# Mutating a minibinder against an archaeal thioredoxin domain protein

The target was a thioredoxin domain-containing protein from Candidatus Lokiarchaeota.

Target sequence: MFDKEKLKLSDIKSKTTPSKDYIASNELYKGNFRKYHPNLEKTNKIKDFLDKNAEKITIVAFGASWCKDCVKNLPELAKIDDTVKDERFKVEVLSNIKVKAPYAREKGKPIWISPPSPPEAIDLKFDMFHIPAMYIFNKTGDCLGKIDENPEYKDTLEEEILYYLEK

Starting binder sequence: NRKPTLEEAREIFDRAMSDLPEDQAEFQRELGRKDPRMAFELLHEAGVISEEDLQIALQYIRENLQ

Computed backbone of the complex, before any changes:
């Protein structure tokens, strides 16, 4: 079970890629990036939250281009980043996630193989049983929550981010 | 130097499909109909086909498909 209290931004050791640079690297993402239009009321509320709380938000997203939910959610997240357009709000990506052979998979453990997957993918503090896995951190590096594959509480990623910011 | 066959490329693809979660396998099948080169490259990125098998599949595509 995911315990956000045990996870800090400093637990991410692997080098991350800015979301827009990552999206530009793969044609599967570009169409979804162009088509997605974040709810501007919600992205404006993100900006208001940053101002009101003198806050800085870092979202680190783990994913892969072979993953259907990643091909949807990672471009959307990058578009939110591009729409907020504020240095206090950043989306970073870690990729190159690969699966173990079925015979090597163990019940209760993630199916990723590291190396070459980022070591964070098999570190149980991340509880990364699915991708995309999107972790939200505040200015002191405390984890505010995880979006596990898709929004759980709201209909869109920008609303789900606000949900975790305002909790 | 042996030329890859359709059966070899299909077997590589089918084995890779059995190693993926079902929804990812369906996604790769759909992609494979439109862009088989991309599909094999993504399967290699997923870790479900070897570099050797990727090159066999890509050579088959070069010689038999556009």
């Amino acid at each position: 079970m995911f315990d956000k209290e045990k996870l800090k931004l400093s637990d991410i050791k692997s080098k991350t890629t800015p979301s827009k640079d990552y999206i530009a690297s793969n044609e599967l993402y570009k169409g979804n990036f162009r088509k997605y239009h974040p709810n501007l009321e919600k992205t404006n509320k993100i900006k208001d939250f940053l101002d009101k709380n003198a806050e800085k938000i870092t979202i680190v997203a783990f994913g892969a281009s072979w993953c259907k939910d990643c091909v949807k959610n990672l471009p959307e997240l990058a578009k939110i980043d591009d729409t907020v357009k504020d240095e206090r709000f950043k989306v970073e990506v870690l990729s190159n996630i690969k699966v173990k052979a079925p015979y090597a998979r163990e019940k209760g453990k993630p199916i990723w193989i590291s190396p070459p997957s980022p070591p964070e993918a098999i570190d149980l503090k991340f509880d990364m049983f699915h991708i995309p896995a999107m972790y939200i951190f505040n200015k002191t590096g405390d984890c505010l929550g995880k979006i596990d594959e898709n929004p759980e509480y709201k209909d869109t990623l920008e609303e789900e981010i606000l949900y975790y910011l305002e909790k | 130097n042996r030329k890859p066959t359709l059966e070899e490329a299909r077997e590589i693809f089918d084995r890779a499909m059995s190693d993926l979660p079902e929804d990812q396998a369906e996604f790769q099948r759909e992609l494979g109909r439109k862009d088989p080169r991309m599909a094999f490259e993504l399967l290699h990125e997923a870790g479900v086909i070897s570099e050797e098998d990727l090159q066999i599949a890509l050579q088959y595509i070069r010689e038999n498909l556009q």

All structures and binding effects described here came from computation rather than measurement.

## Step 1: Q28→D

When Q28→D was applied, predicted binding weakened greatly, and the starting design was retained. The binder's Q28, in helix 2, had only grazed target W66, and with aspartate the binder could not be placed reliably. A negative charge beside that aromatic ring may have been costly to strip of water.

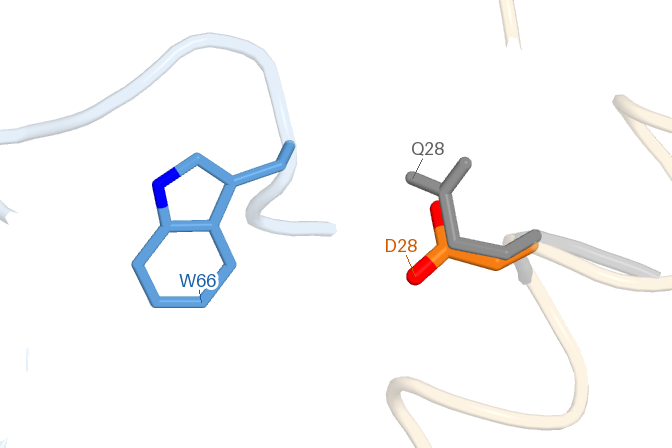
Q28→D laid onto the earlier design's pose, with the old side chain in gray, the new one in orange and target W66 in blue. Dashes in these pictures mark polar contacts in a single prediction; the text goes by what most predictions agree on, which may be fewer bonds.

## Step 2: L42→I

L42→I, in the binder's helix 3, had a neutral influence on predicted binding and was not kept. Isoleucine rested against target S65 and W66, as leucine had. Elsewhere, binder P21 gained packing against W66 and binder Q28 a hydrogen bond to its backbone, while binder H44 lost its backbone hydrogen bond to target K98.

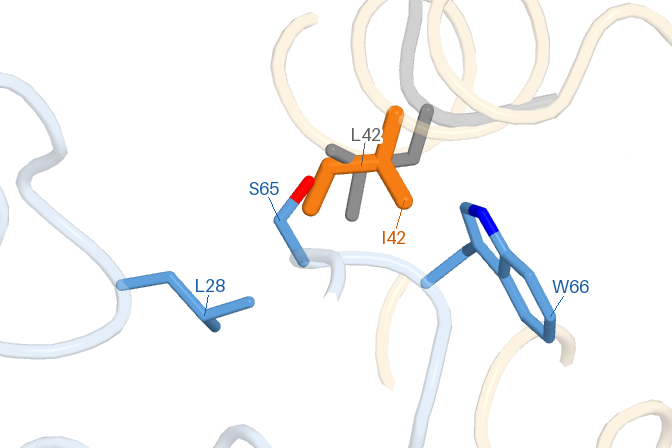
L42→I with target L28, S65 and W66.

## Step 3: L42→M

With L42→M made, the binder was expected to bind about equally well, so leucine stayed. Methionine also covered target S65 and W66, and binder Q28 again gained a hydrogen bond to the W66 backbone. The position appeared to accept differently shaped hydrophobic side chains of similar size.

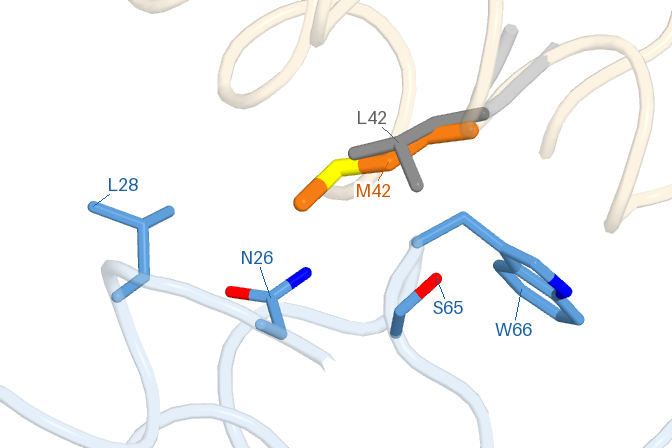
L42→M with target N26, L28, S65 and W66.

## Step 4: Q28→L

Following Q28→L, the binder was predicted to bind more strongly and became the best design so far. Leucine packed against target W66, which glutamine had scarcely reached. Nonpolar contact with the tryptophan plausibly outweighed the loss of the backbone hydrogen bond from binder H44 to target K98.

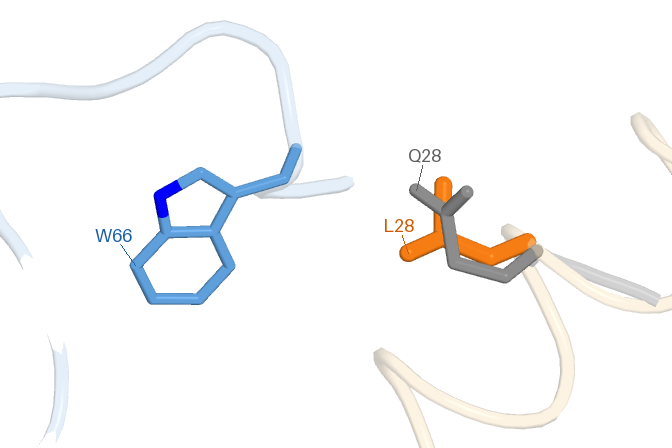
Q28→L with target W66.

## Step 5: A46→N

A46→N was examined next. It greatly diminished predicted binding and was discarded. The binder's A46, in helix 3, had nestled against target W66 and formed a backbone-to-backbone hydrogen bond with target V99. Asparagine yielded no dependable complex. Such a bond requires the chains to approach closely, probably leaving little room for a larger side chain.

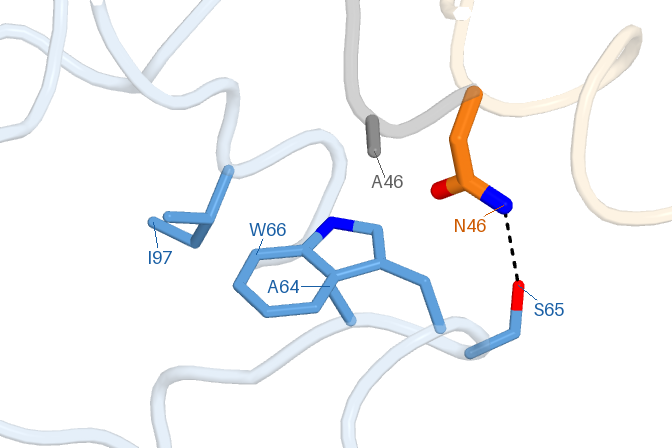
A46→N with target A64, S65, W66 and I97.

## Step 6: A46→L

When A46→L was applied, modelled binding weakened sharply, and alanine stayed. The close fit against target W66 and V99 gave way to an uncertain placement. Since nonpolar leucine fared as poorly as polar asparagine, size seemed a likelier obstacle than polarity.

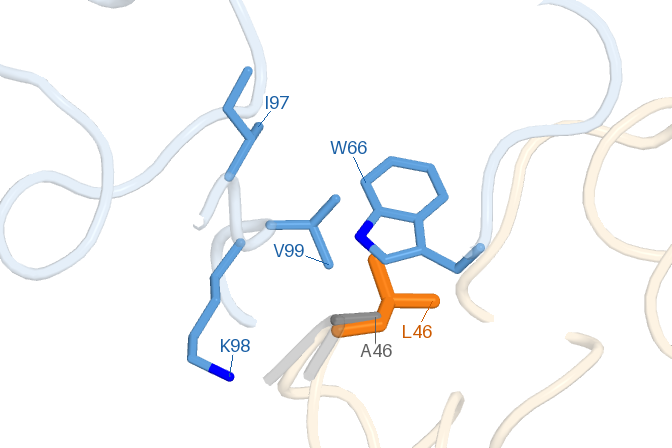
A46→L with target W66, I97, K98 and V99.

## Step 7: D23→Q

D23→Q, in the binder's helix 2, favored predicted binding and joined Q28→L in the best design so far. Aspartate had held a negative charge near target D69, whereas neutral glutamine only brushed target D69 and E149. With so little new contact, the gain most likely came from relieving repulsion.

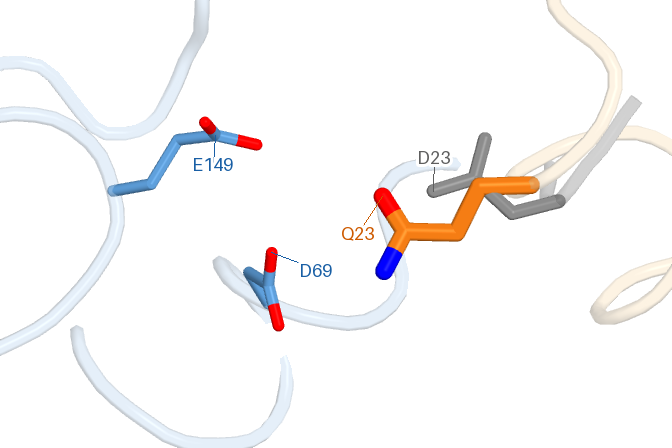
D23→Q with target D69 and E149.

## Step 8: P21→N, L28→N and L42→E

With P21→N, L28→N and L42→E made together, the binder was expected to bind far worse, and none was kept. Binder loop position 21 lost its contact with target I111. Binder N28 exchanged packing against target W66 for a hydrogen bond to its backbone.

Binder E42 still lay against target L28 and S65, and it hydrogen-bonded to target N26, S65 and the W66 backbone, but no longer packed against W66. The new polar bonds apparently could not replace nonpolar cover, although no single mutation could be blamed.

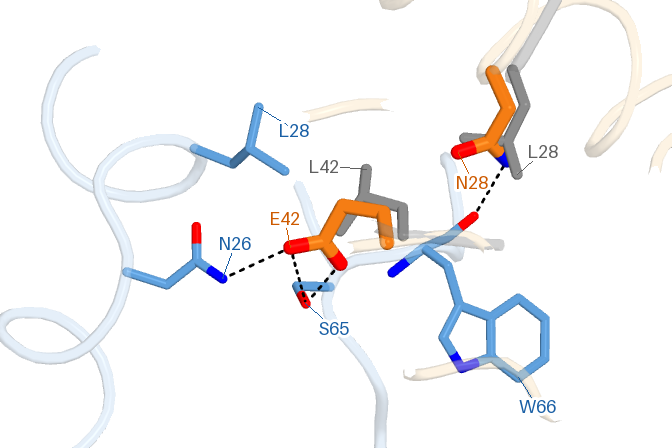
L42→E and L28→N with target N26, L28, S65 and W66.

## Step 9: N1→Q, Q24→D and R33→A

Following N1→Q, Q24→D and R33→A, predicted binding was stronger, and all three entered the best design so far. Binder positions 1 and 33 had no persistent target contact before or after. In helix 2, the shorter D24 gave up contact with target C67 but kept the packing against target W66 and the hydrogen bond to the backbone of target K68.

Binder Q23 also gained a hydrogen bond to target D69. A better local fit was one possible explanation, but these mutations were never separated.

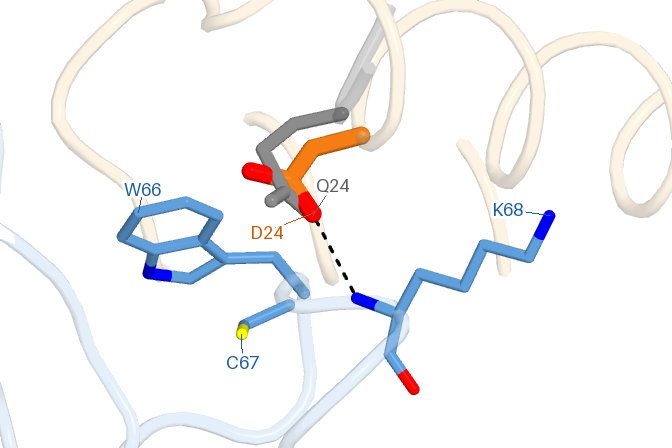
Q24→D with target W66, C67 and K68.

## Step 10: R2→P, K3→R and R62→E

R2→P, K3→R and R62→E were examined together. They diminished predicted binding and were dropped. Neither the old nor the new residues, in the binder's N-terminal loop and helix 4, steadily touched the target. Yet binder F27 lost its packing against target C67, and binder L28 against target W66, suggesting an indirect effect.

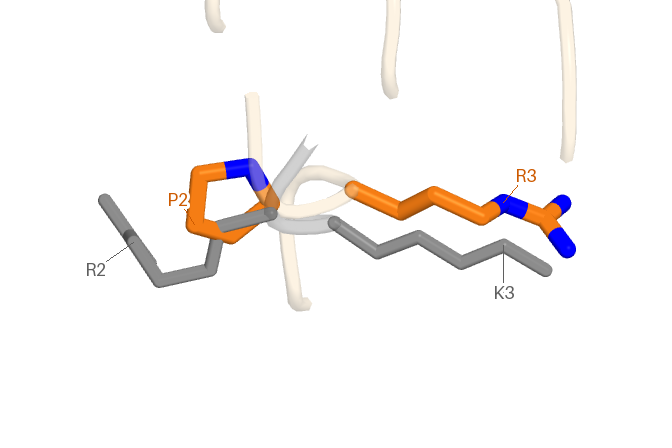
R2→P and K3→R, with no target residue close enough to be drawn.

## Step 11: R62→E

When R62→E was applied alone, predicted binding weakened, so arginine stayed. This mutation could therefore have accounted for the preceding decline. Neither side chain made lasting contact with the target, and the contacts did not explain the result. Reversing the charge may have affected the binder's fold or longer-range electrostatics.

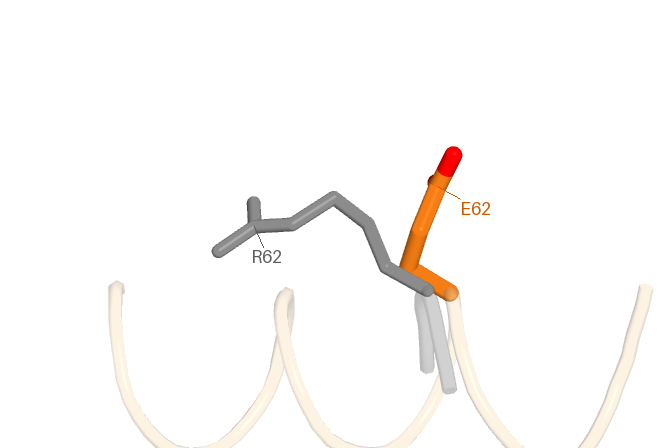
R62→E, with no target residue within drawing range.

## Step 12: R2→P

R2→P alone had a neutral influence on modelled binding and was not adopted. Neither residue engaged the target steadily, and the binder's terminal loop seemed to tolerate proline's restricted backbone.

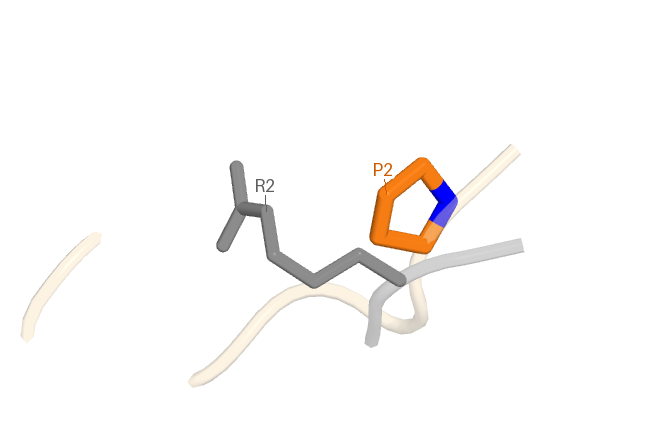
R2→P, with no target residue near enough to show.

## Step 13: A46→R

With A46→R made, the binder was expected to bind far worse, and alanine was retained. Arginine preserved the contact with target W66 and the backbone bond with target V99, and added packing against V99, but brought its positive charge near target R105.

Binder L20 and D24 lost their packing against W66, while binder D19 traded its backbone hydrogen bond to R105 for a salt bridge. Bulk probably disturbed the fit again, with repulsion as an added cost.

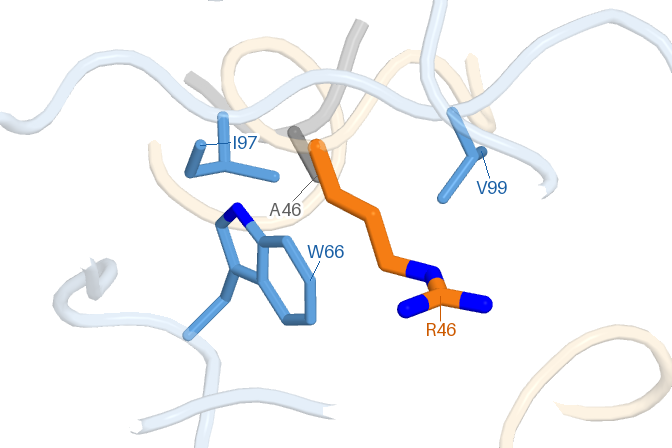
A46→R with target W66, I97 and V99.

## Step 14: S18→Y, L28→V and A46→F

Following S18→Y, L28→V and A46→F, predicted binding was much weaker, and the set was discarded. Binder S18, in helix 1, had grazed target P102, while binder L28 and A46 had pressed against target W66. No credible bound arrangement emerged for the variant. Crowding at position 46 would fit the earlier results, though it was not isolated here.

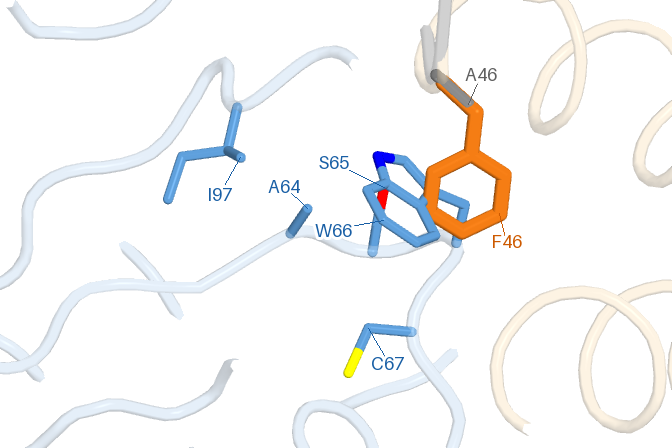
A46→F laid onto the earlier design's pose, with target A64, S65, W66, C67 and I97.

## Step 15: Q23→H, L28→W and A46→I

Q23→H, L28→W and A46→I were examined as a group. They greatly diminished predicted binding and were not kept. The binder's placement became too uncertain to show what replaced its Q23 hydrogen bond to target D69. Both tryptophan and isoleucine added bulk at positions facing target W66, and either might have obstructed the approach.

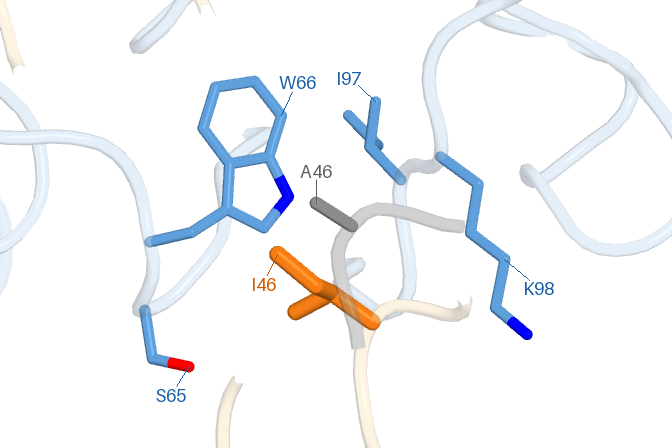
A46→I with target S65, W66, I97 and K98.

## Step 16: L20→V, P21→G and L28→W

When L20→V, P21→G and L28→W were applied, modelled binding weakened severely, and the best design so far stood. Binder L20 and L28 had packed against target W66, with binder P21 lightly touching target W66 and I111. The variant had no reliable docking arrangement despite retaining A46. Shorter reach at position 20, a looser loop at 21 or crowding at 28 could each have contributed.

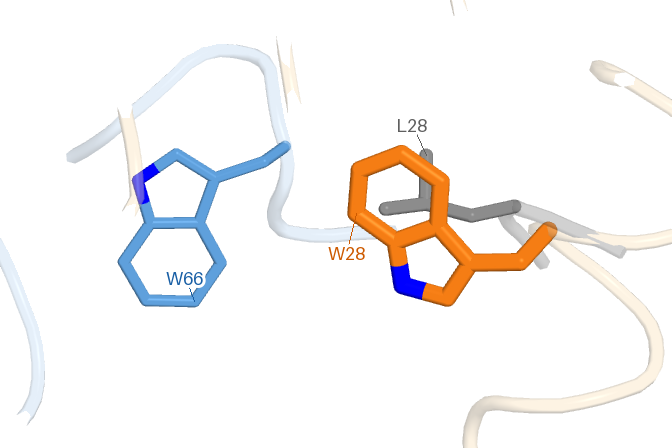
L28→W with target W66.

## Step 17: L28→Y, L31→Y and E45→V

L28→Y, L31→Y and E45→V, all within the binding region, strongly disfavored predicted binding and were dropped. In helix 2, binder L28 had met target W66, and binder L31 had met the target's own L28. Binder E45, in helix 3, had formed a backbone hydrogen bond to target K98. The tyrosines may have overfilled spaces suited to leucine, but without a trustworthy complex the cause remained open.

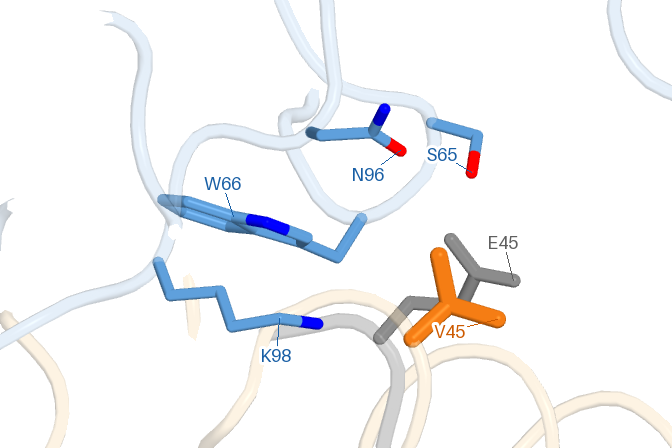
E45→V laid onto the earlier design's pose, with target S65, W66, N96 and K98.

## Step 18: Q23→K, D24→Y and L28→F

With Q23→K, D24→Y and L28→F made, the binder was expected to bind about equally well, and the set was not adopted. Binder K23 replaced the hydrogen bond to target D69 with a salt bridge to target E149. Binder Y24 spread across target W66, C67, W112 and I131, hydrogen-bonding to the backbone of I131 instead of target K68.

Binder F28 maintained packing against W66. Binder P21 gained contact with target R105, while binder F27 lost contact with target C67. Reaching more of the target brought no net predicted gain.

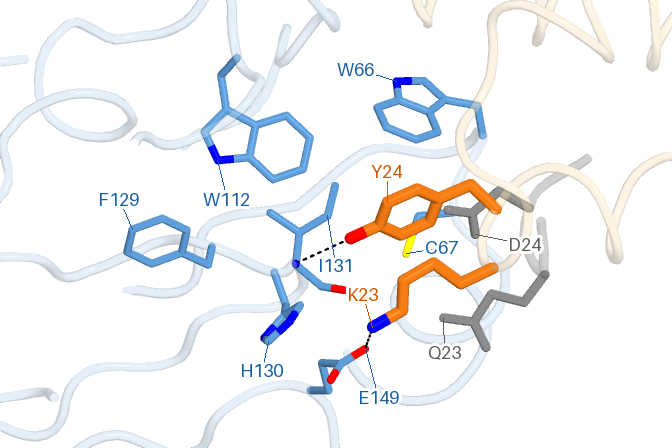
D24→Y and Q23→K with target W66, C67, W112, F129, H130, I131 and E149.

## Step 19: Q23→D, D24→L and L28→Y

Following Q23→D, D24→L and L28→Y, predicted binding was far weaker, and none was retained. Binder D23 lost the hydrogen bond to target D69 but lay against target K68 and formed a salt bridge with it. Binder L24 touched target W66 and K68 without the hydrogen bond to the K68 backbone.

Binder Y28 packed against W66 and bonded to its backbone, but binder L20 and F27 lost their packing there, and F27 also left target C67. These losses plausibly outweighed the new polar bonds, though the individual effects were unresolved.

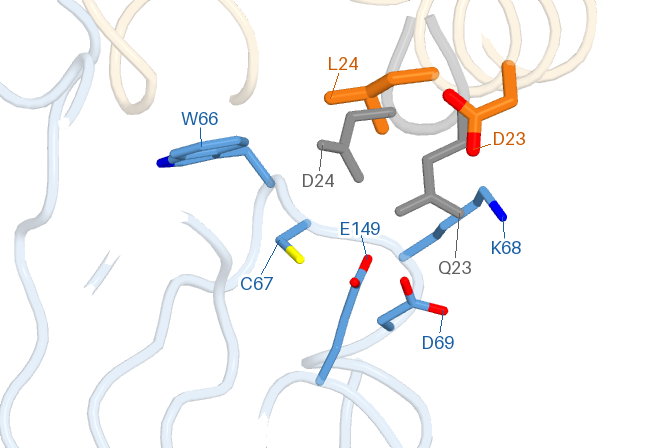
D24→L and Q23→D with target W66, C67, K68, D69 and E149.

## The best design and what the target favored

The best design overall came from step 9 and carried N1→Q, D23→Q, Q24→D, Q28→L and R33→A. It was predicted to bind far better than the starting design, with a confidently modelled interface.

Final binder sequence: QRKPTLEEAREIFDRAMSDLPEQDAEFLRELGAKDPRMAFELLHEAGVISEEDLQIALQYIRENLQ

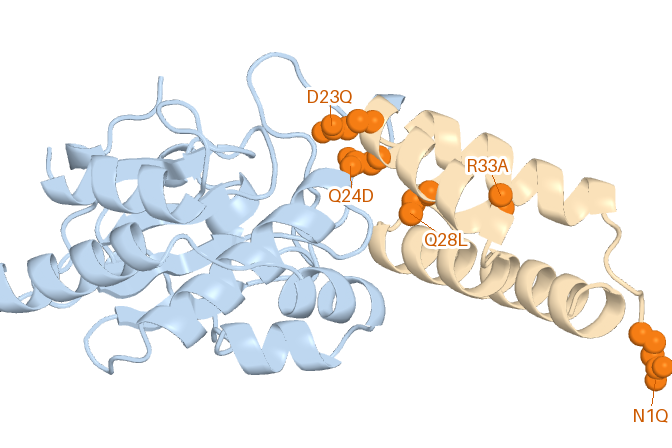
The whole final complex, with the target in pale blue, the binder in pale orange and side chains that differ from the start as orange spheres.

The predictions favored a largely nonpolar enclosure around target W66, formed by binder L20, D24, F27, L28, L42 and A46. Leucine improved on glutamine at position 28, and leucine, isoleucine and methionine served similarly at 42. Around this center, binder F27 also met target C67, K68 and V71, and binder L31, M38 and L42 covered target L28. Binder D19 engaged target P102 and R105, and binder E45 made a backbone hydrogen bond to target K98.

At binder position 46, the predictions favored small alanine, with its backbone bonded to target V99, over every larger residue tried. They preferred neutral glutamine to aspartate at position 23, beside target D69. At position 24, glutamine and aspartate both supplied a hydrogen bond to the backbone of target K68.

The predictions argued against bulk at binder position 46, aspartate at 28 and charge reversal at 62. They also disfavored combinations that gave up packing around target W66, even when new hydrogen bonds or salt bridges formed in exchange.